The target is a putative enzyme of the cupin superfamily from unclassified Shinella.

Target sequence: MSKSSFHRLHQHGDIVKGMQDIGLSFPDLVLEGNPQEKAHIFYDRPLSQATIGIWESESGTLRFDPYPFDELCIIVEGEVSLVDESGQQDAFKAGDLFIIEKQFRGLWVMPRRLRKFFVELKTA

Starting minibinder: MKEVLENDSNKYELVVIDAKDIEFYKGDKLKELGAKYVIFISKEKFSDEQLKVIKELKKNYPNIIIFKNLVVIDLRN

In silico complex, binder last:
């Protein structure tokens, strides 16, 4: 890349090393399953507004109260359902884009393995 | 012999660009990226000039999300 801000990101992580096993980011929030995670961070600089990577998780369900980040998700494989406190449910599958805000409270449901690009926004 | 060819998953690419450069991507320039998605990220709120470019891009790319200092554009169509 000739520019520091021009990056092509691959859905399987680093071209050579792929993704790294990271275990459970939020073990206390797991309600169902054993959603072991893999990830690769493509972009994370102190002065940037975002951390950008690819993330993969096995099936499972987590309860967030609240979600810890403002995050853009681009679903590559699998699906996720978000169920808020009112019981409103939204589902997202491969190709879908969505924002989850750090005020979200509810369920993050992965009925099977999920892979997504993510952009985690740092506090403004 | 196993010829494991790249399929649509390897064309599932994301390009990240600093929004200060967004004016270079007016018109059909985003098609030249060869990517499925582009994200423009700004350190600051988008300027009026940047918002004009984003408005023009929405004419060609209806699946677009603008959130805080971030815009993501689905380039697949």
């Amino acid at each position: 890349m000739s520019k520091s801000s021009f990056h092509r990101l691959h859905q399987h992580g680093d071209i050579v090393k792929g993704m790294q096993d990271i275990g459970l980011s939020f073990p206390d929030l797991v309600l169902e399953g054993n959603p072991q995670e893999k990830a690769h961070i493509f972009y994370d600089r102190p002065l940037s507004q975002a951390t950008i990577g690819i993330w993969e998780s096995e099936s499972g369900t987590l309860r967030f109260d609240p979600y810890p980040f403002d995050e853009l998700c681009i679903i590559v494989e699998g699906e996720v359902s978000l169920v808020d406190e009112s019981g409103q449910q939204d589902a997202f599958k491969a190709g879908d884009l969505f924002i989850i805000e750090k005020q979200f409270r509810g369920l993050w449901v992965m009925p099977r393995r999920l892979r997504k690009f993510f952009v985690e926004l740092k506090t403004a | 012999m196993k010829e494991v060819l790249e399929n649509d998953s390897n064309k599932y690419e994301l390009v990240v660009i600093d929004a200060k450069d967004i004016e270079f991507y007016k018109g059909d320039k985003l098609k030249e990226l060869g990517a499925k998605y582009v994200i423009f990220i700004s350190k600051e709120k988008f300027s009026d000039e940047q918002l004009k470019v984003i408005k023009e891009l929405k004419k060609n790319y209806p699946n677009i999300i603008i959130f805080k200092n971030l815009v993501v554009i689905d380039l697949r169509n």

All structures and binding effects here come from computation, and none has been measured.

## Round 1

What does E13R + L14I do to the starting binder?

Result: Predicted affinity is lower. The binder's E13 forms a salt bridge with target R8, whereas arginine puts like charges side by side. I14 keeps the backbone hydrogen bond to target L9 but loses leucine's contact with target I74. Either change could be responsible, and the start remains the working design.

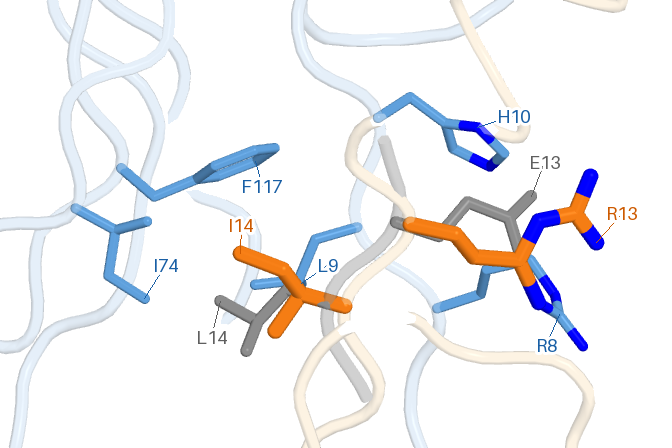
E13R + L14I near target R8, L9, I74 and F117, with old side chains gray, new ones orange and target residues blue. Only one of the repeated predictions is pictured each time, with dashes for its possible hydrogen bonds; the description keeps to bonds found in a majority of the models.

## Round 2

How does L14E + I39L fare?

Result: The pair is predicted to weaken binding, and the variant cannot be placed reliably on the target. In the working design, L14 lies against target L9, I74 and F117, and I39 against target L72. Burying a charge at position 14 is a plausible cost, though that edit is not tested alone.

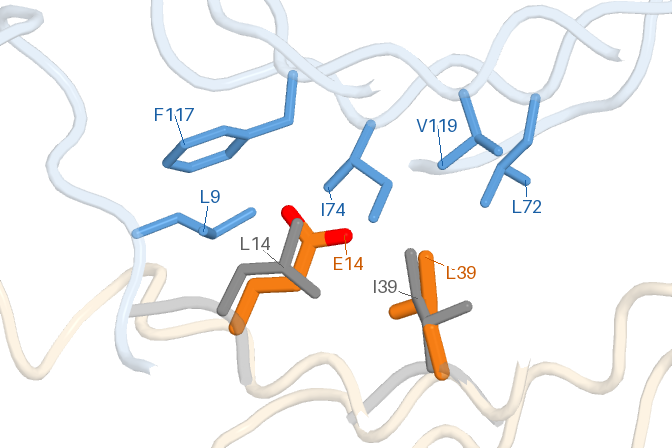
L14E + I39L with target L9, L72, I74 and F117.

## Round 3

What follows from D18R + L33D + N63F + R76S?

Result: Predicted affinity is lower. The binder's L33 rests on target F6 and makes a backbone hydrogen bond to target R8, which aspartate only grazes. S76 gives up a hydrogen bond to the target's G95 backbone, F63 finds no lasting partner, and position 18 stays marginal. Unedited I39, I65 and L70 also lose nonpolar contacts, so the cost may be widely spread.

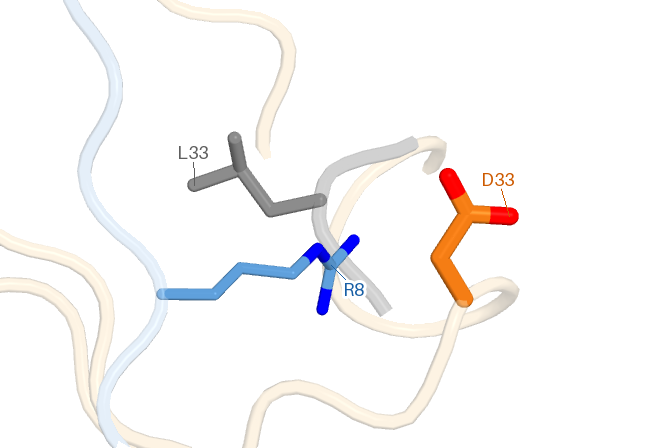
L33D beside target R8, with the old binder overlaid on the new pose.

## Round 4

What about Y37T + I39F + V72R + R76W?

Result: Predicted affinity is much lower, and no trustworthy pose emerges. Before the edits, the binder's Y37, I39 and V72 together cover target L72, I74 and L97, while Y37 and R76 hydrogen-bond to the target's G95 backbone. Reshaping this nonpolar contact and adding a charge to it probably spoils the fit.

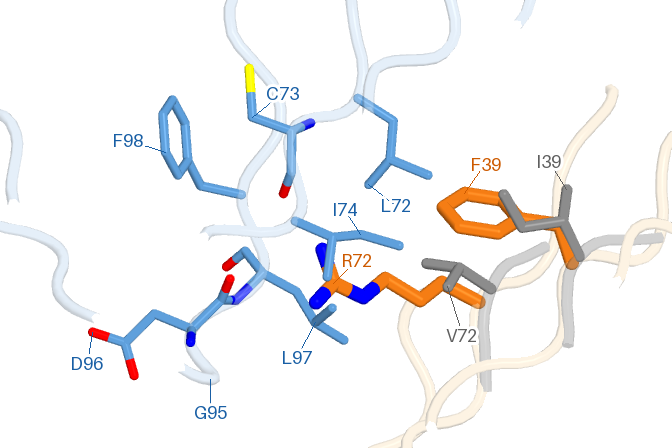
I39F + V72R near target L72, I74 and L97, with the variant overlaid on the earlier design's pose.

## Round 5

What happens with F67K alone?

Result: It is predicted to weaken binding. The phenylalanine, on the binder's third strand, sits against target D70, I99, E101 and L121. Lysine only brushes I99 and L121 and forms no salt bridge with either nearby acid. Contacts shift elsewhere too, with the binder's L14 leaving target I74.

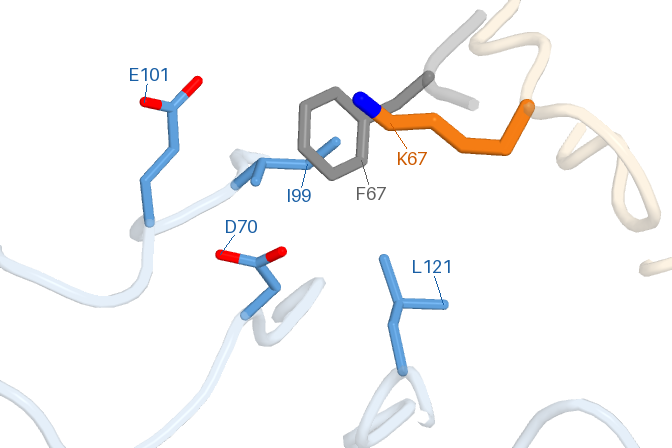
F67K among target D70, I99, E101 and L121.

## Round 6

And what does F67R do?

Result: Predicted affinity is essentially unchanged, and the edit is not kept. Arginine makes only slight contact with target I99, and the binder's K68 loses its salt bridge to target D70. New contacts, including binder D18 with target S5, may compensate, but the contacts do not clearly explain why arginine fares better than lysine.

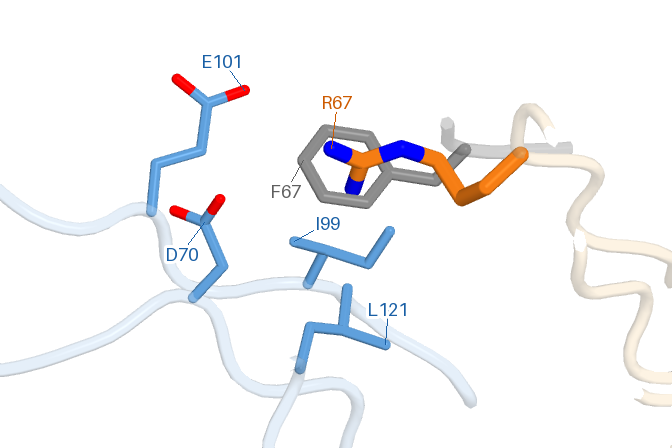
F67R among target D70, I99, E101 and L121.

## Round 7

How does F67Y compare?

Result: Predicted affinity is higher. Tyrosine keeps an aromatic ring against target I99, E101 and L121 and adds a hydrogen bond to E101. The site mixes nonpolar and acidic side chains, which probably suits a ring with a polar tip. F67Y enters the working design.

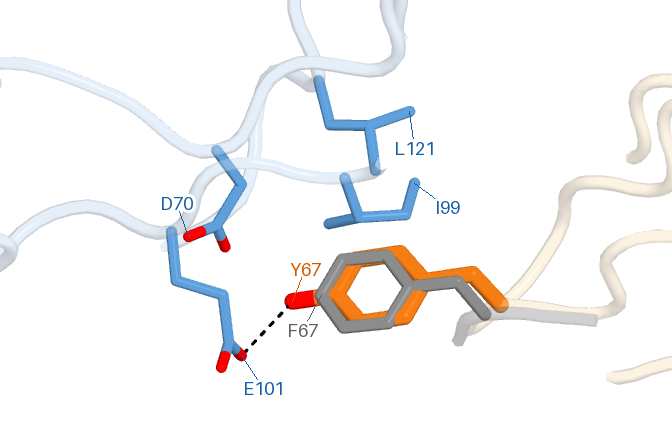
F67Y among target D70, I99, E101 and L121.

## Round 8

What comes of E6R + I17R + L33Q + Y37A?

Result: The set is predicted to weaken binding greatly. Alanine cannot reach target I74 and L97 as Y37 does, and it loses the hydrogen bond to target G95. Q33 keeps its backbone bond to target R8 but leaves target F6. R17 still touches F6, and binder position 6 stays off the interface. The lost nonpolar cover at 37 and 33 is the likeliest cause.

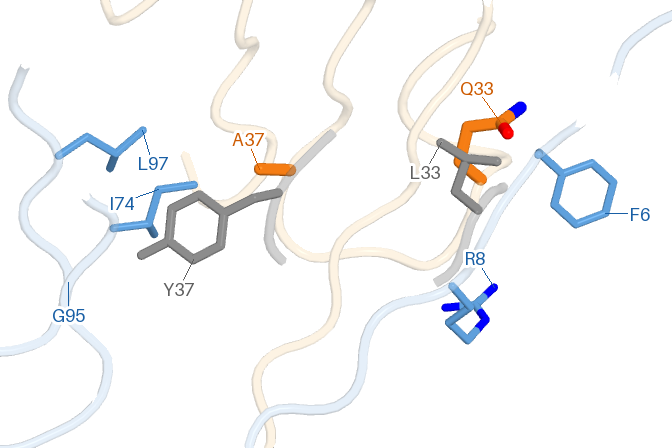
Y37A + L33Q with target F6, R8, I74, G95 and L97.

## Round 9

Where does V15F + V16I + D18N + D21M lead?

Result: Predicted affinity is lower. On the binder's first strand, the larger F15 and I16 both add side-chain contact with target H7, and N18 settles against target S5. However, M21 loses aspartate's hydrogen bond to S5, and the binder's L33 lets go of target F6 and R8. Extra bulk on this strand may displace neighboring contacts.

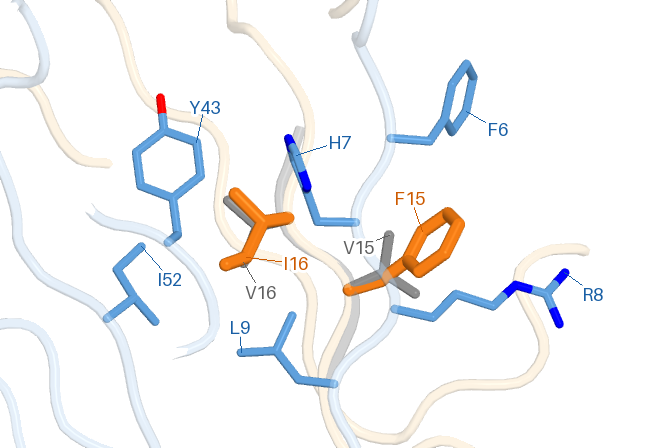
V15F + V16I along target F6, H7, R8, L9 and I52.

## Round 10

What does S9E do by itself?

Result: Predicted affinity hardly moves. The serine, in the binder's first helix, only skims target H10 and H12, and glutamate holds no lasting contact. There seems to be little at stake here, and S9 stays.

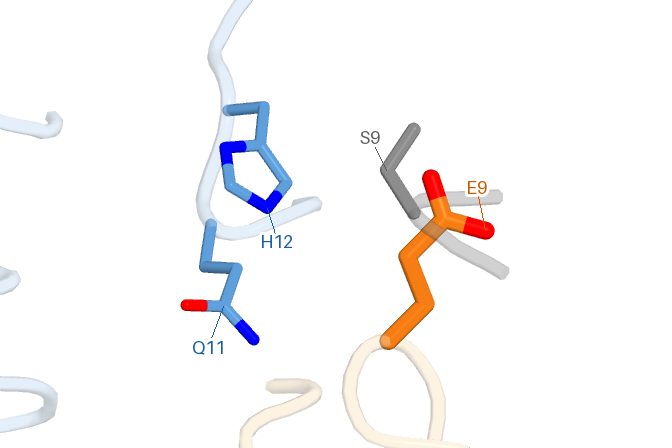
S9E near target Q11 and H12.

## Round 11

What is the effect of Y12G + I41L?

Result: The pair is predicted to strengthen binding. Glycine gives up the contact between the binder's Y12 and target H10, while L41, like isoleucine, lies only lightly against target A50 and I52. Binder L33 also leaves target F6, so the contacts do not explain the gain. Glycine might let its loop adopt a more comfortable shape. Both edits join the working design.

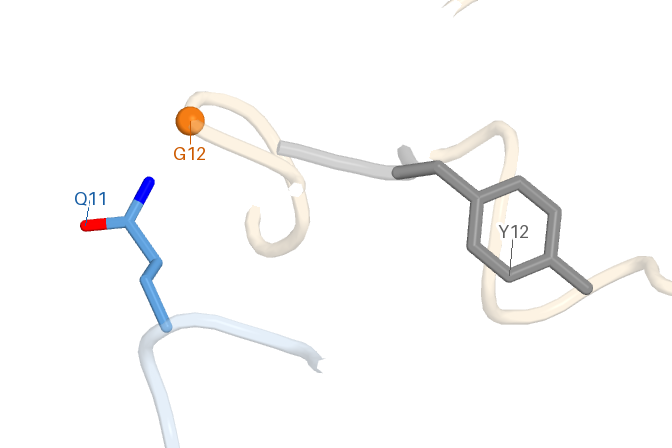
Y12G near target Q11, with the old binder overlaid on the new pose.

## Round 12

How does E13Q + L41W turn out?

Result: Predicted affinity is lower. The binder's E13 by now only grazes target L9 and H10, whereas Q13 makes a backbone hydrogen bond to L9 and leans on target Q11. W41 loses leucine's light contacts, and binder L70 leaves target L72. Tryptophan may be too large for its site, although the two edits cannot be separated.

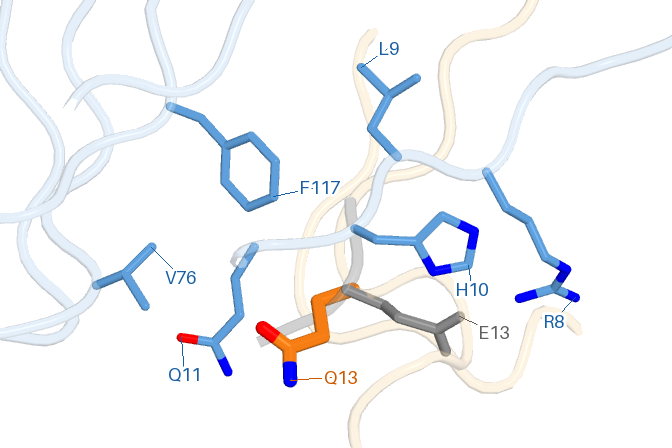
E13Q near target R8, L9, H10 and Q11.

## Round 13

What does E13R + N63T bring?

Result: Predicted affinity is much lower. R13 makes the same contacts with target L9 and Q11 as glutamine does, and T63 loses asparagine's faint contact with target G95 and L97. These modest changes do not account for so large a drop. A positive charge near target R8 is a suspect, as in round 1, but arginine is never tried alone here.

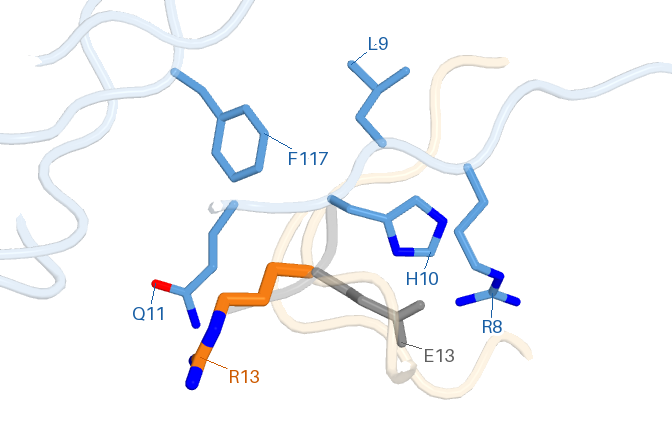
E13R near target R8, L9, H10 and Q11.

## Round 14

What happens with E13S + Y37F + I39L + V72A?

Result: Together they are predicted to strengthen binding. S13 rests against target R8 and hydrogen-bonds to it. F37 loses the hydrogen bond to target G95 and the contact with target L97, but lies against target I74 and G95. L39 moves from target L72 to V119, and the smaller A72 touches only target L72. Binder L33 also regains target F6.

Unlike round 4, this keeps 37, 39 and 72 nonpolar, which may let the surfaces settle into a better fit. No single edit can take the credit, and all four enter the working design.

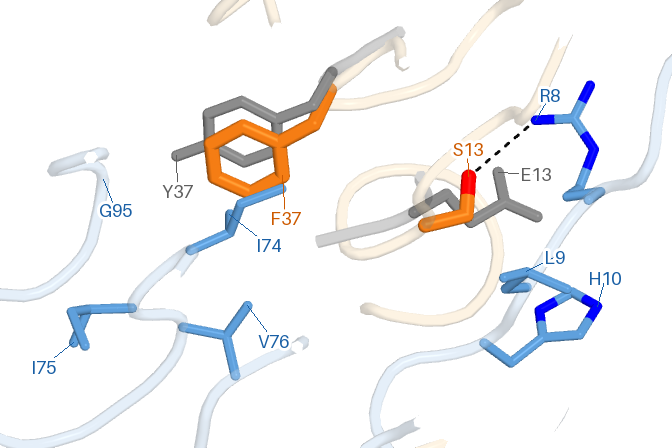
Y37F + E13S with target R8, L9, I74 and G95.

## Round 15

What does S9E do in this new setting?

Result: Predicted affinity stays about level. The binder's S9 now has a backbone hydrogen bond with target H10, which fades to a slight contact with glutamate. That bond appears to contribute little, and the edit is not kept.

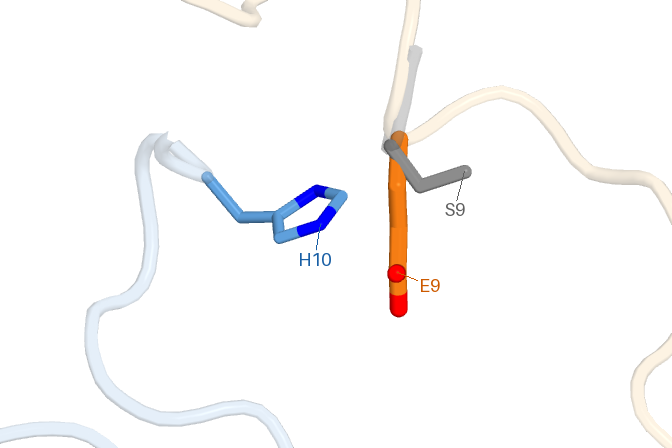
S9E beside target H10.

## Round 16

And what about E6D + S9E?

Result: Predicted binding is again much the same. Neither acid at binder position 6 stays in contact with the target, and E9 again just brushes target H10. This helix seems peripheral, and the working design stands.

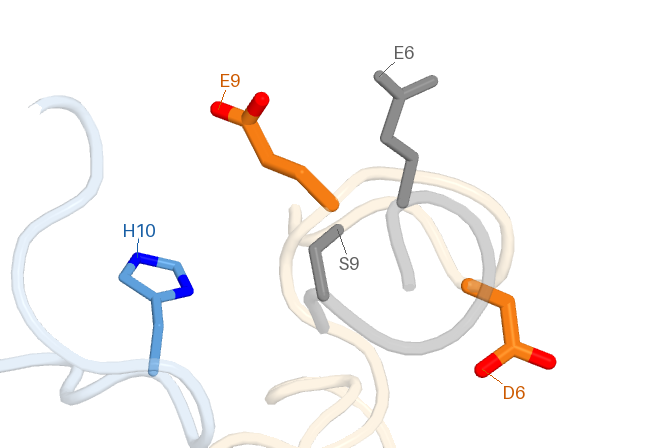
E6D + S9E with target H10.

## What the target asks of a binder

The best design is the one from round 14, carrying Y12G + E13S + Y37F + I39L + I41L + F67Y + V72A. Its predicted affinity is much higher than that of the start, and its interface is modelled with confidence.

Final sequence: MKEVLENDSNKGSLVVIDAKDIEFYKGDKLKELGAKFVLFLSKEKFSDEQLKVIKELKKNYPNIIIYKNLVAIDLRN

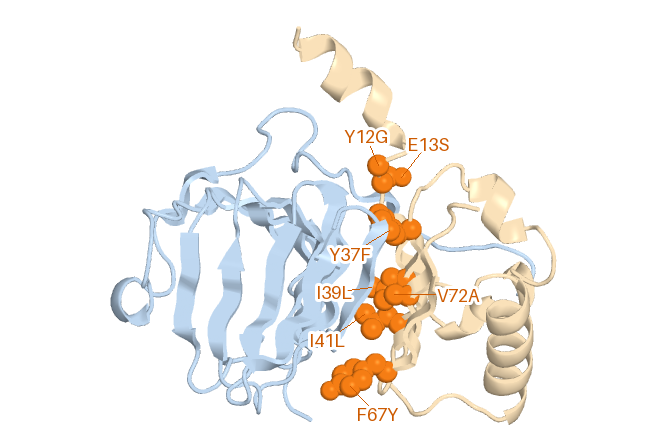
The final complex, with the target pale blue, the binder pale orange and side chains that differ from the start as orange spheres.

The predictions favor a binder strand that pairs with the target's own, with L14 and V16 making backbone hydrogen bonds to target L9 and H7. Moderately sized nonpolar side chains suit this region: L14 and V16 cover target L9, I52, I74 and F117, while V15, I17 and L33 gather around target F6. In the preceding loop, the favored design has glycine at 12 and a small hydrogen-bonding serine at 13, facing target R8.

They also favor nonpolar cover for target L72, I74, L97, I99, V119 and L121, supplied by an aromatic ring at binder position 37 and aliphatic residues at 39, 65, 70 and 72. At the acidic edge, Y67 hydrogen-bonds to target E101, the only gain traced to a single edit, and K68 pairs with target D70.

Lysine at 67 lowers predicted affinity by itself. On the weaker evidence of combined edits, the predictions also argue against arginine at 13, charges at 14 or 72, polar residues at 33, small residues at 37 and extra bulk at 15, 16 or 41. The acidic substitutions tried at 6 and 9 make little predicted difference.